The binder, a nanobody, covers a surface of short strands, loops and a small helix on a DUF3757 domain-containing protein from Legionella.

The target sequence is: MNNWRLVPGLFFIIFSTFVQAKLYTLACPKQINRTEHINNSQDNWETLPDIPNNFLNGVSFYSGHPKKGVSLRPNSIKKNMAKWTFSGKETIYIVCEYNQTGIKLAQPLAKKTSQCTVDYNPYLKTNDGFLPEKIQCTN

The starting nanobody is: QVQLVESGGGLVQAEGSLRLSCLVSGDIWDSFSLGWYRQAPGKQREFVARILSDGSIEYADSVRGRFTISKDNSKKTLYLQMGSLQPEDTAVYYCRLKQYYAYWGQGTQVTVSS

Backbone model:
Amino acid sequence: MNNWRLVPGLFFIIFSTFVQAKLYTLACPKQINRTEHINNSQDNWETLPDIPNNFLNGVSFYSGHPKKGVSLRPNSIKKNMAKWTFSGKETIYIVCEYNQTGIKLAQPLAKKTSQCTVDYNPYLKTNDGFLPEKIQCTN
Amino acid sequence: QVQLVESGGGLVQAEGSLRLSCLVSGDIWDSFSLGWYRQAPGKQREFVARILSDGSIEYADSVRGRFTISKDNSKKTLYLQMGSLQPEDTAVYYCRLKQYYAYWGQGTQVTVSS
């Protein structure tokens, strides 16, 4: 006669919900194309238009809109990566900067973005520094 | 630990001259692109002049022939000699050093009166 009874035990399964930061990526366009026109055309002169091609040269972050906001320094910089952390009190804008033009591209980051990193390609150095390669943010 | 401190701004009459300085402290200088940018109220920051890491010099068309950029490596100081100043040159002038991220100074105000 083998009679073993399982001890009934209250098994508490503690379900912990882990709130995890969500990674997302952004991409500045690697180049922009533009046309140039003069606004004050000159009689008897022909305009020979140029079609400049401008390559991505930098990435920055602004607290508030770039026309009114403040450009943020990264919290840490290593050889090939810069990191920004954000307080969450203001809308942060990412700004893509291009060589040989004053044109910049800007957009707001996703709400509740707490940090972004920019990775630079160590093999793509220009006379104006290293080119940004990858942008990752966390919300 | 990096600091860029601009100085030499002020109020000047049209056709006048100013010399801006940017003193760099910290472990950055060599192999950086060094430049001056400016921002007028309500406008985006715009390029003025730079010395690229290969030593070549670029100017914005609006300042070519009037402004001269130079540097002193031993003092880690960047200069902008501004001549023939016009009211449209009125702006906050910023020093910029770039290798990866661009470092910016706090700016110095230049006001050109007519």
């Amino acid at each position: 006669m083998n009679n073993w009874r399982l001890v009934p035990g209250l098994f508490f399964i503690i379900f912990s919900t882990f709130v995890q930061a969500k990674l997302y990526t952004l991409a500045c366009p690697k180049q922009i194309n533009r046309t140039e026109h003069i606004n004050n055309s000159q009689d008897n002169w022909e305009t020979l238009p140029d079609i400049p091609n401008n390559f991505l040269n930098g990435v920055s972050f602004y607290s508030g809109h770039p026309k009114k906001g403040v450009s943020l320094r990264p919290n840490s910089i290593k050889k090939n990566m810069a990191k920004w952390t954000f307080s969450g009190k203001e809308t942060i804008y990412i700004v893509c900067e291009y060589n040989q033009t004053g044109i910049k591209l800007a957009q707001p980051l996703a709400k509740k973005t707490s940090q972004c990193t920019v990775d630079y390609n160590p093999y793509l150095k220009t006379n104006d520094g290293f080119l940004p390669e990858k942008i990752q943010c966390t919300n | 630990q990096v600091q860029l401190v601009e100085s030499g701004g002020g109020l000047v009459q049209a056709e006048g001259s100013l010399r801006l300085s940017c003193l760099v402290s910290g472990d950055i200088w060599d192999s950086f692109s060094l430049g001056w940018y400016r921002q007028a109220p309500g406008k985006q920051r715009e390029f003025v002049a730079r010395i690229l890491s290969d030593g070549s010099i670029e100017y914005a068309d609006s300042v070519r022939g009037r402004f001269t950029i130079s540097k002193d490596n031993s003092k880690k100081t960047l200069y902008l000699q501004m001549g023939s100043l016009q009211p449209e040159d009125t702006a906050v002038y910023y020093c910029r050093l770039k290798q990866y991220y661009a470092y910016w100074g706090q700016g110095t105000q230049v006001t050109v009166s007519s």

Numbering runs sequentially along each chain, not by an antibody scheme. CDR1 and CDR2 meet the target loop carrying N127 and D128, while CDR3 stretches from that loop to target I77 and Y120. Nothing here is measured: the structures are predicted, and the effect of each edit is inferred from a model's assessment of the interface. Each mutant is made from, and compared with, the best design so far, called the working design.

The first mutant carries Y100F in CDR3, where the tyrosine hydrogen-bonds to target N80 and rests against Y120 and F130. The predicted effect is positive, and the edit is kept. The phenylalanine loses the hydrogen bond but retains those neighbours and adds target P122, while binder Q39, Q44 and K98 gain bonds to the target backbone. This largely nonpolar patch seems to need the ring more than the hydroxyl.

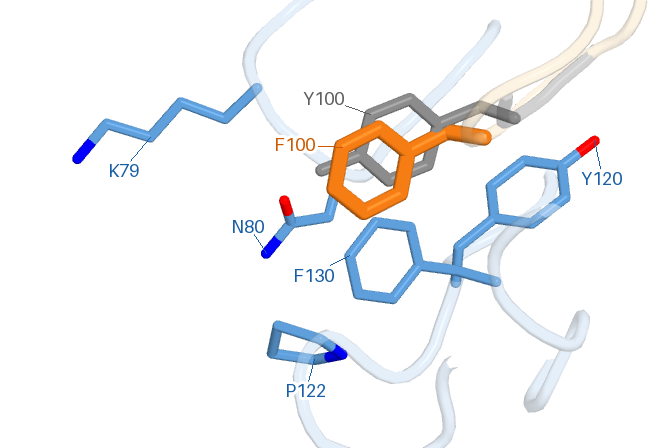
Y100F, with the old side chain in gray, the new one in orange, and target K79, N80, Y120, P122 and F130 in blue. The close-ups each come from a single predicted structure, whose polar contacts are dashed; the text goes by what most predictions agree on, which may be fewer bonds.

The next mutant combines R50I, R96K, Q99Y and Y101D. Both arginines form salt bridges with target D128, the glutamine pairs its backbone with target F130, and the tyrosine touches target P74, I77 and A82. Predicted affinity is far lower, and the model finds no reliable binding arrangement. Disturbing the salt bridges or placing a carboxylate on nonpolar surface could each be responsible.

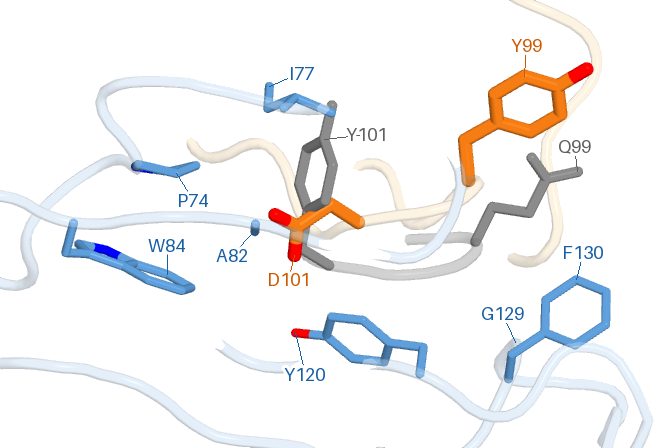
Y101D and Q99Y, overlaid on the earlier pose, near target P74, I77, A82 and F130.

S33Y replaces a CDR1 serine that hydrogen-bonds to target D128. The calculation strongly disfavors it and yields no dependable complex. A tyrosine is probably too large for a position so close to the aspartate.

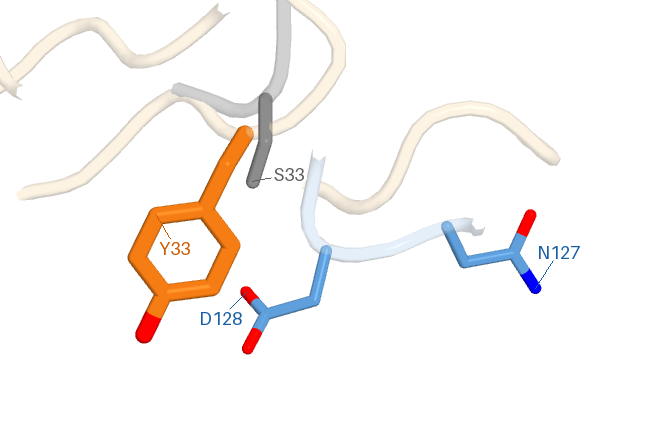
S33Y beside target N127 and D128.

Y101M alters the CDR3 ring lying against target P74, I77 and A82. By the model, this mutant is much less likely to bind. Its placement on the target is uncertain, which suggests that a flexible hydrophobic chain cannot stand in for the broad, rigid tyrosine.

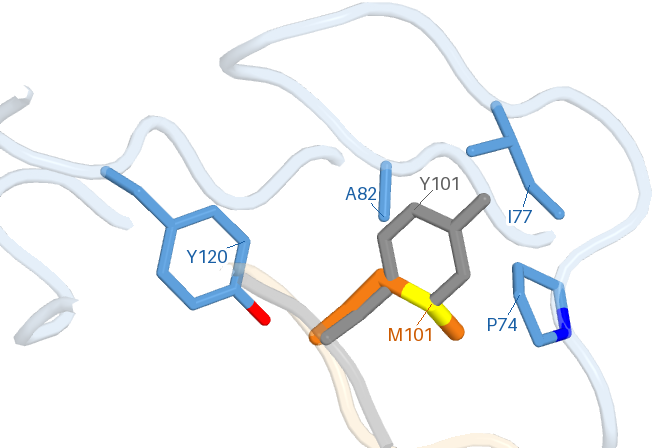
Y101M with target P74, I77, A82 and Y120.

R50N, L52Y, S53Y and K98F are made together. The original CDR2 residues engage target N127 and D128, and the lysine hydrogen-bonds to the backbone of target N57, D128 and F130. The predicted effect is strongly negative, with no clear binding mode. Removing positive charge while crowding the loop with rings is a plausible cause.

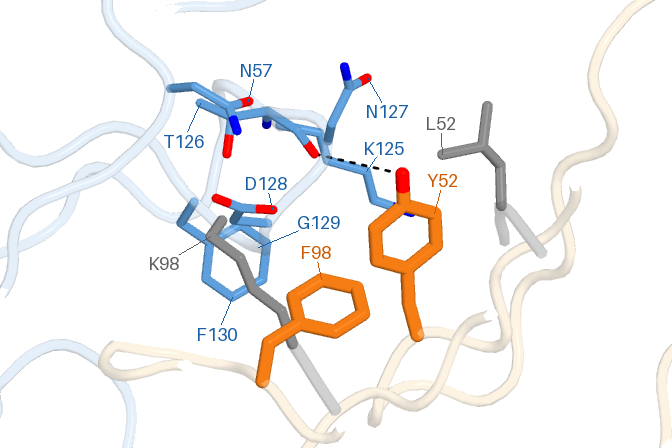
K98F and L52Y near target N57 and the loop from K125 to F130.

Another mutant joins W29F, D54G, Q99Y and Y103F. Binder W29 has no persistent target contact, whereas D54 hydrogen-bonds to target N127, Q99 lies along target F130, and Y103 touches target I77. Predicted affinity is higher, and all four edits enter the working design. Binder Y99 keeps the backbone pairing and lies against both target F130 and K125, and binder S53 gains a hydrogen bond to that lysine. Binder F103 stays on target I77, now joined by binder Q1, while F29 and G54 make no lasting contact. The larger surface of Y99 may explain the gain, although this mutant cannot separate the edits.

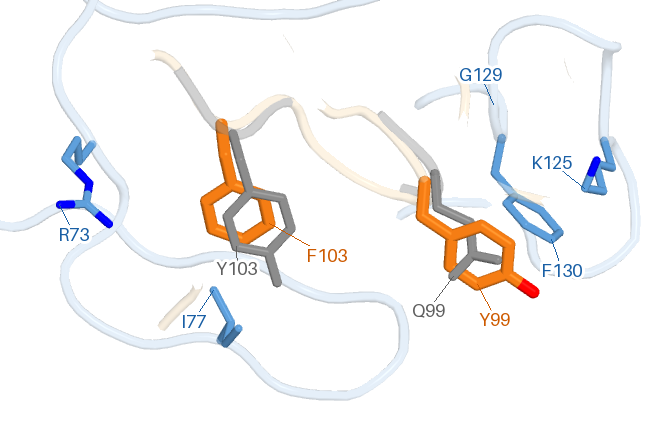
Q99Y and Y103F with target R73, I77, K125 and F130.

K98S, Y99G, F100M and Y101I rewrite a continuous stretch of CDR3. The lysine bonds to target N57 and D128, and the rings cover target surface including I77, Y120, K125 and F130. This combination is heavily disfavored by the calculation, which cannot place it with confidence. Too much aromatic surface has probably gone, and glycine may also loosen the loop.

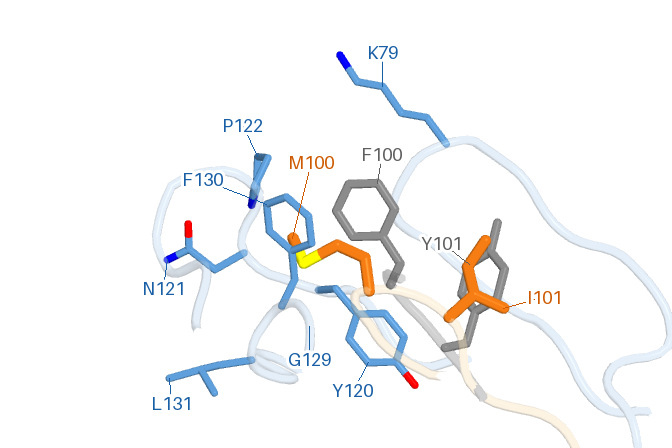
F100M and Y101I, overlaid on the earlier pose, near target K79, Y120, P122 and F130.

Y99Q returns the tyrosine lying on target K125 and F130 to its starting identity. Predicted affinity falls sharply. The backbone bond to target F130 survives, but the side-chain packing disappears, and binder Q1 loses its contacts with target P74 and I77. This single edit shows that the model depends on the tyrosine in the present background, probably for the surface its ring covers.

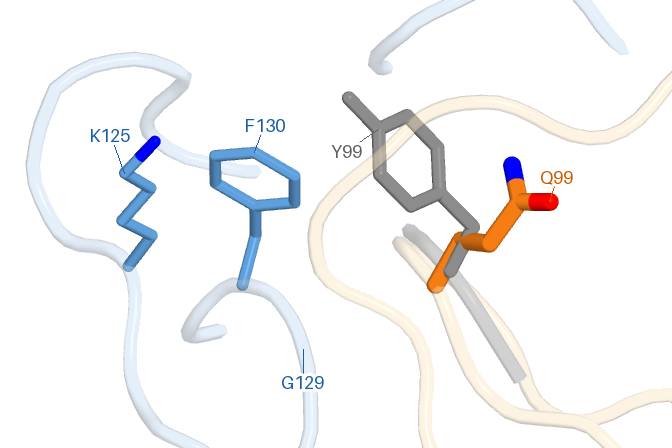
Y99Q beside target K125, G129 and F130.

Y99L puts an aliphatic side chain in place of the same ring on target K125 and F130. The predicted effect is negative, though less so than for glutamine. Leucine keeps both the backbone bond and the packing with target F130 but does not touch K125, so hydrophobic bulk appears to replace only part of the ring's contribution.

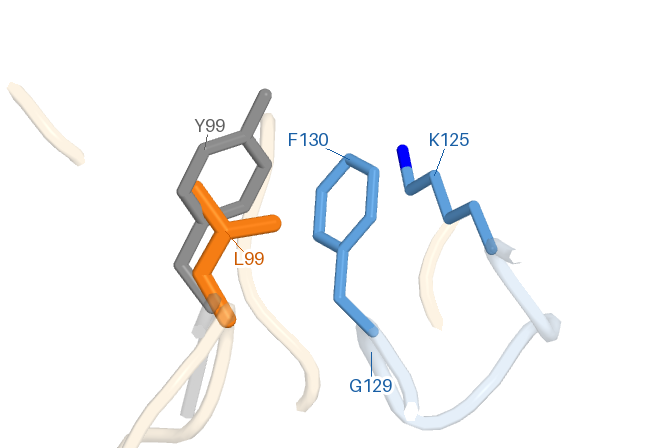
Y99L beside target K125, G129 and F130.

L52D, S53Y, Y99W and Y101R change two binder loops at once. The original CDR2 pair lies against target N127, with the leucine also touching D128; binder Y99 covers target K125 and F130, and Y101 meets target I77, M81, A82 and Y120. Binding becomes far less likely, by the model, and no convincing complex emerges. An acid beside target D128 and an arginine on nonpolar surface are both plausible liabilities.

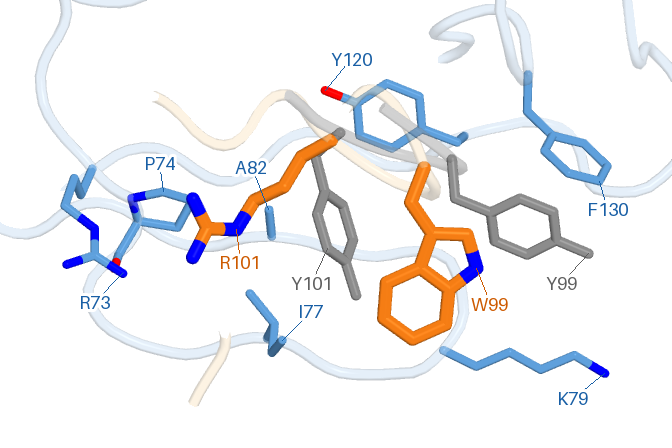
Y101R and Y99W, overlaid on the earlier pose, near target I77, A82, Y120 and F130.

In the mutant bearing S33D, R96S, F100Y and Y101V, the first two edits replace polar partners of target D128, and the others alter rings that touch target Y120. Predicted affinity is much lower, and the binding geometry is unresolved. Exchanging a positive neighbour for a negative one may repel target D128, while valine offers less surface than tyrosine.

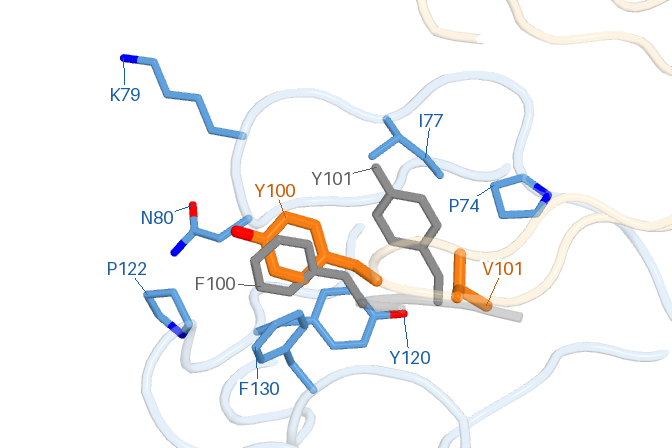
F100Y and Y101V with target I77, N80, Y120 and F130.

S53W replaces the CDR2 serine that hydrogen-bonds to target K125 and pairs its backbone with N127. The calculation disfavors it. Tryptophan retains the backbone pairing and spreads over target K125, N127, G129 and F130, but the bond to K125 is lost, and binder K98 no longer packs against target D128. The added surface apparently fails to repay these losses.

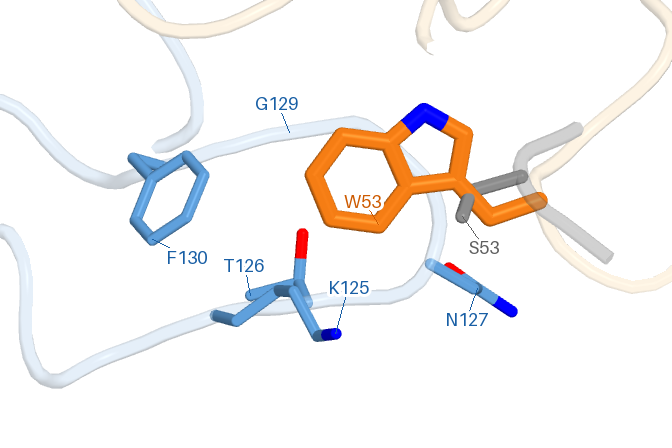
S53W with target K125, N127, G129 and F130.

F100L changes the ring seated among target K79, N80, Y120, P122 and F130. The predicted effect is large and negative. Leucine still touches target N80, Y120 and F130 but misses K79 and P122, and binder Q39 and Q44 lose bonds to the target backbone. Taken with Y100F, this suggests a site best filled by a plain aromatic ring.

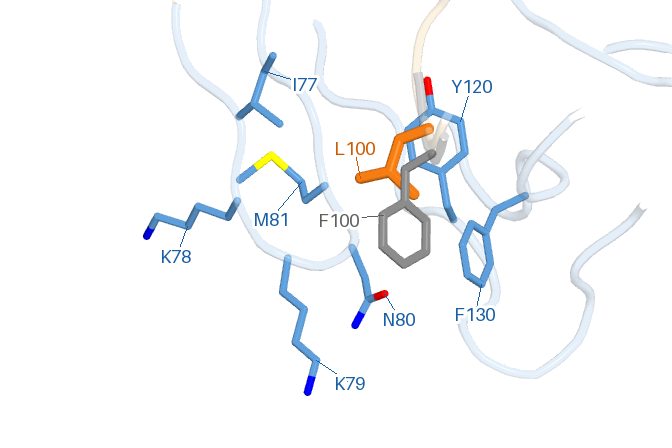
F100L among target K79, N80, Y120 and F130.

L52E, R96M, Y99F and Y101K come as a set. The leucine and arginine contact target D128, while the tyrosines lie on the target patches around F130 and I77, respectively. The model finds this mutant much less likely to bind and gives it no trustworthy orientation. A more negative environment for target D128, or a lysine on hydrophobic surface, could account for this; Y99F cannot be judged separately.

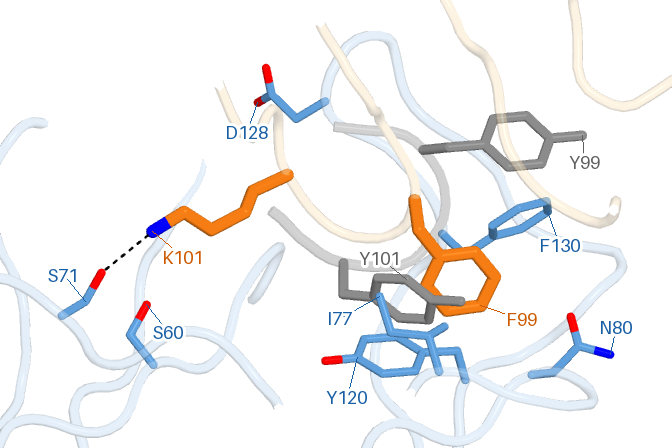
Y99F and Y101K with target I77, Y120, D128 and F130.

R50Y, S53A, Y99I and Y101K replace, in order, a salt-bridge partner of target D128, a hydrogen-bond partner of target K125, and the rings on target F130 and I77. Predicted affinity is far lower. No complex is certain enough to read contacts from, but the combined loss of polar bonds and aromatic packing is a likely cause.

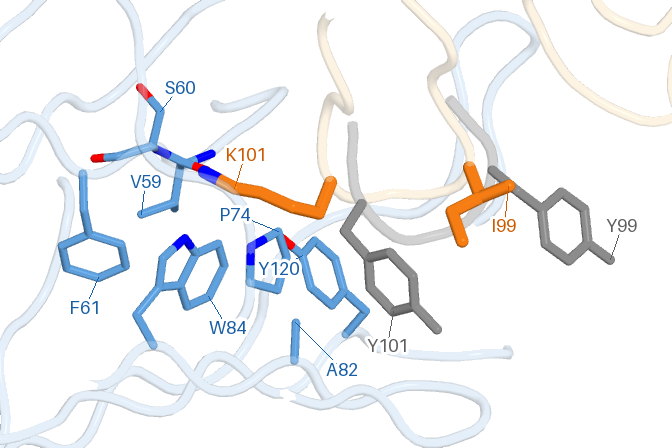
Y101K and Y99I, overlaid on the earlier pose, near target P74, A82, W84 and Y120.

The best design overall carries W29F, D54G, Q99Y, Y100F and Y103F. Its predicted affinity is far higher than that of the starting nanobody, although its interface is modelled with only moderate confidence.

Its sequence is: QVQLVESGGGLVQAEGSLRLSCLVSGDIFDSFSLGWYRQAPGKQREFVARILSGGSIEYADSVRGRFTISKDNSKKTLYLQMGSLQPEDTAVYYCRLKYFYAFWGQGTQVTVSS

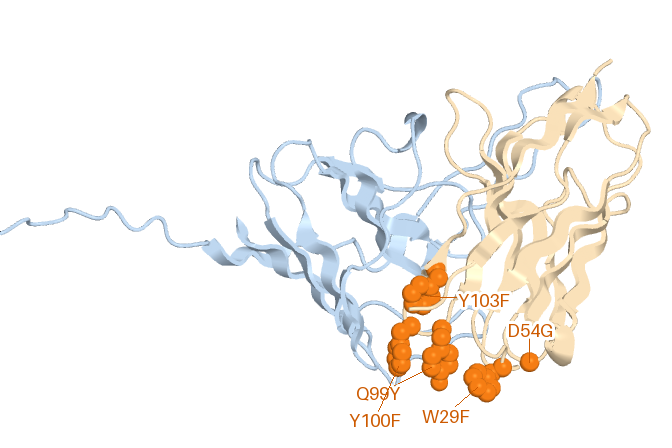
The whole final complex, with the target in pale blue, the binder in pale orange, and side chains that differ from the start as orange spheres.

The predictions favor a binder that surrounds target D128 with positive charge and hydrogen-bond donors, here S33, R50, R96 and K98, although the basic residues are tested only in combined edits. Small polar side chains suit binder positions 33 and 53, where serine is preferred to the large rings tried.

In CDR3, the predictions favor consecutive aromatic residues: tyrosine at 99 against target K125 and F130, phenylalanine at 100 among target Y120, P122 and F130, and tyrosine at 101 on target I77 and A82. Every mutant that puts a non-aromatic residue in place of one of these rings is disfavored. With less certainty, since the evidence comes from combined edits, the predictions also argue against acids near target D128 and against removing the arginines that pair with it.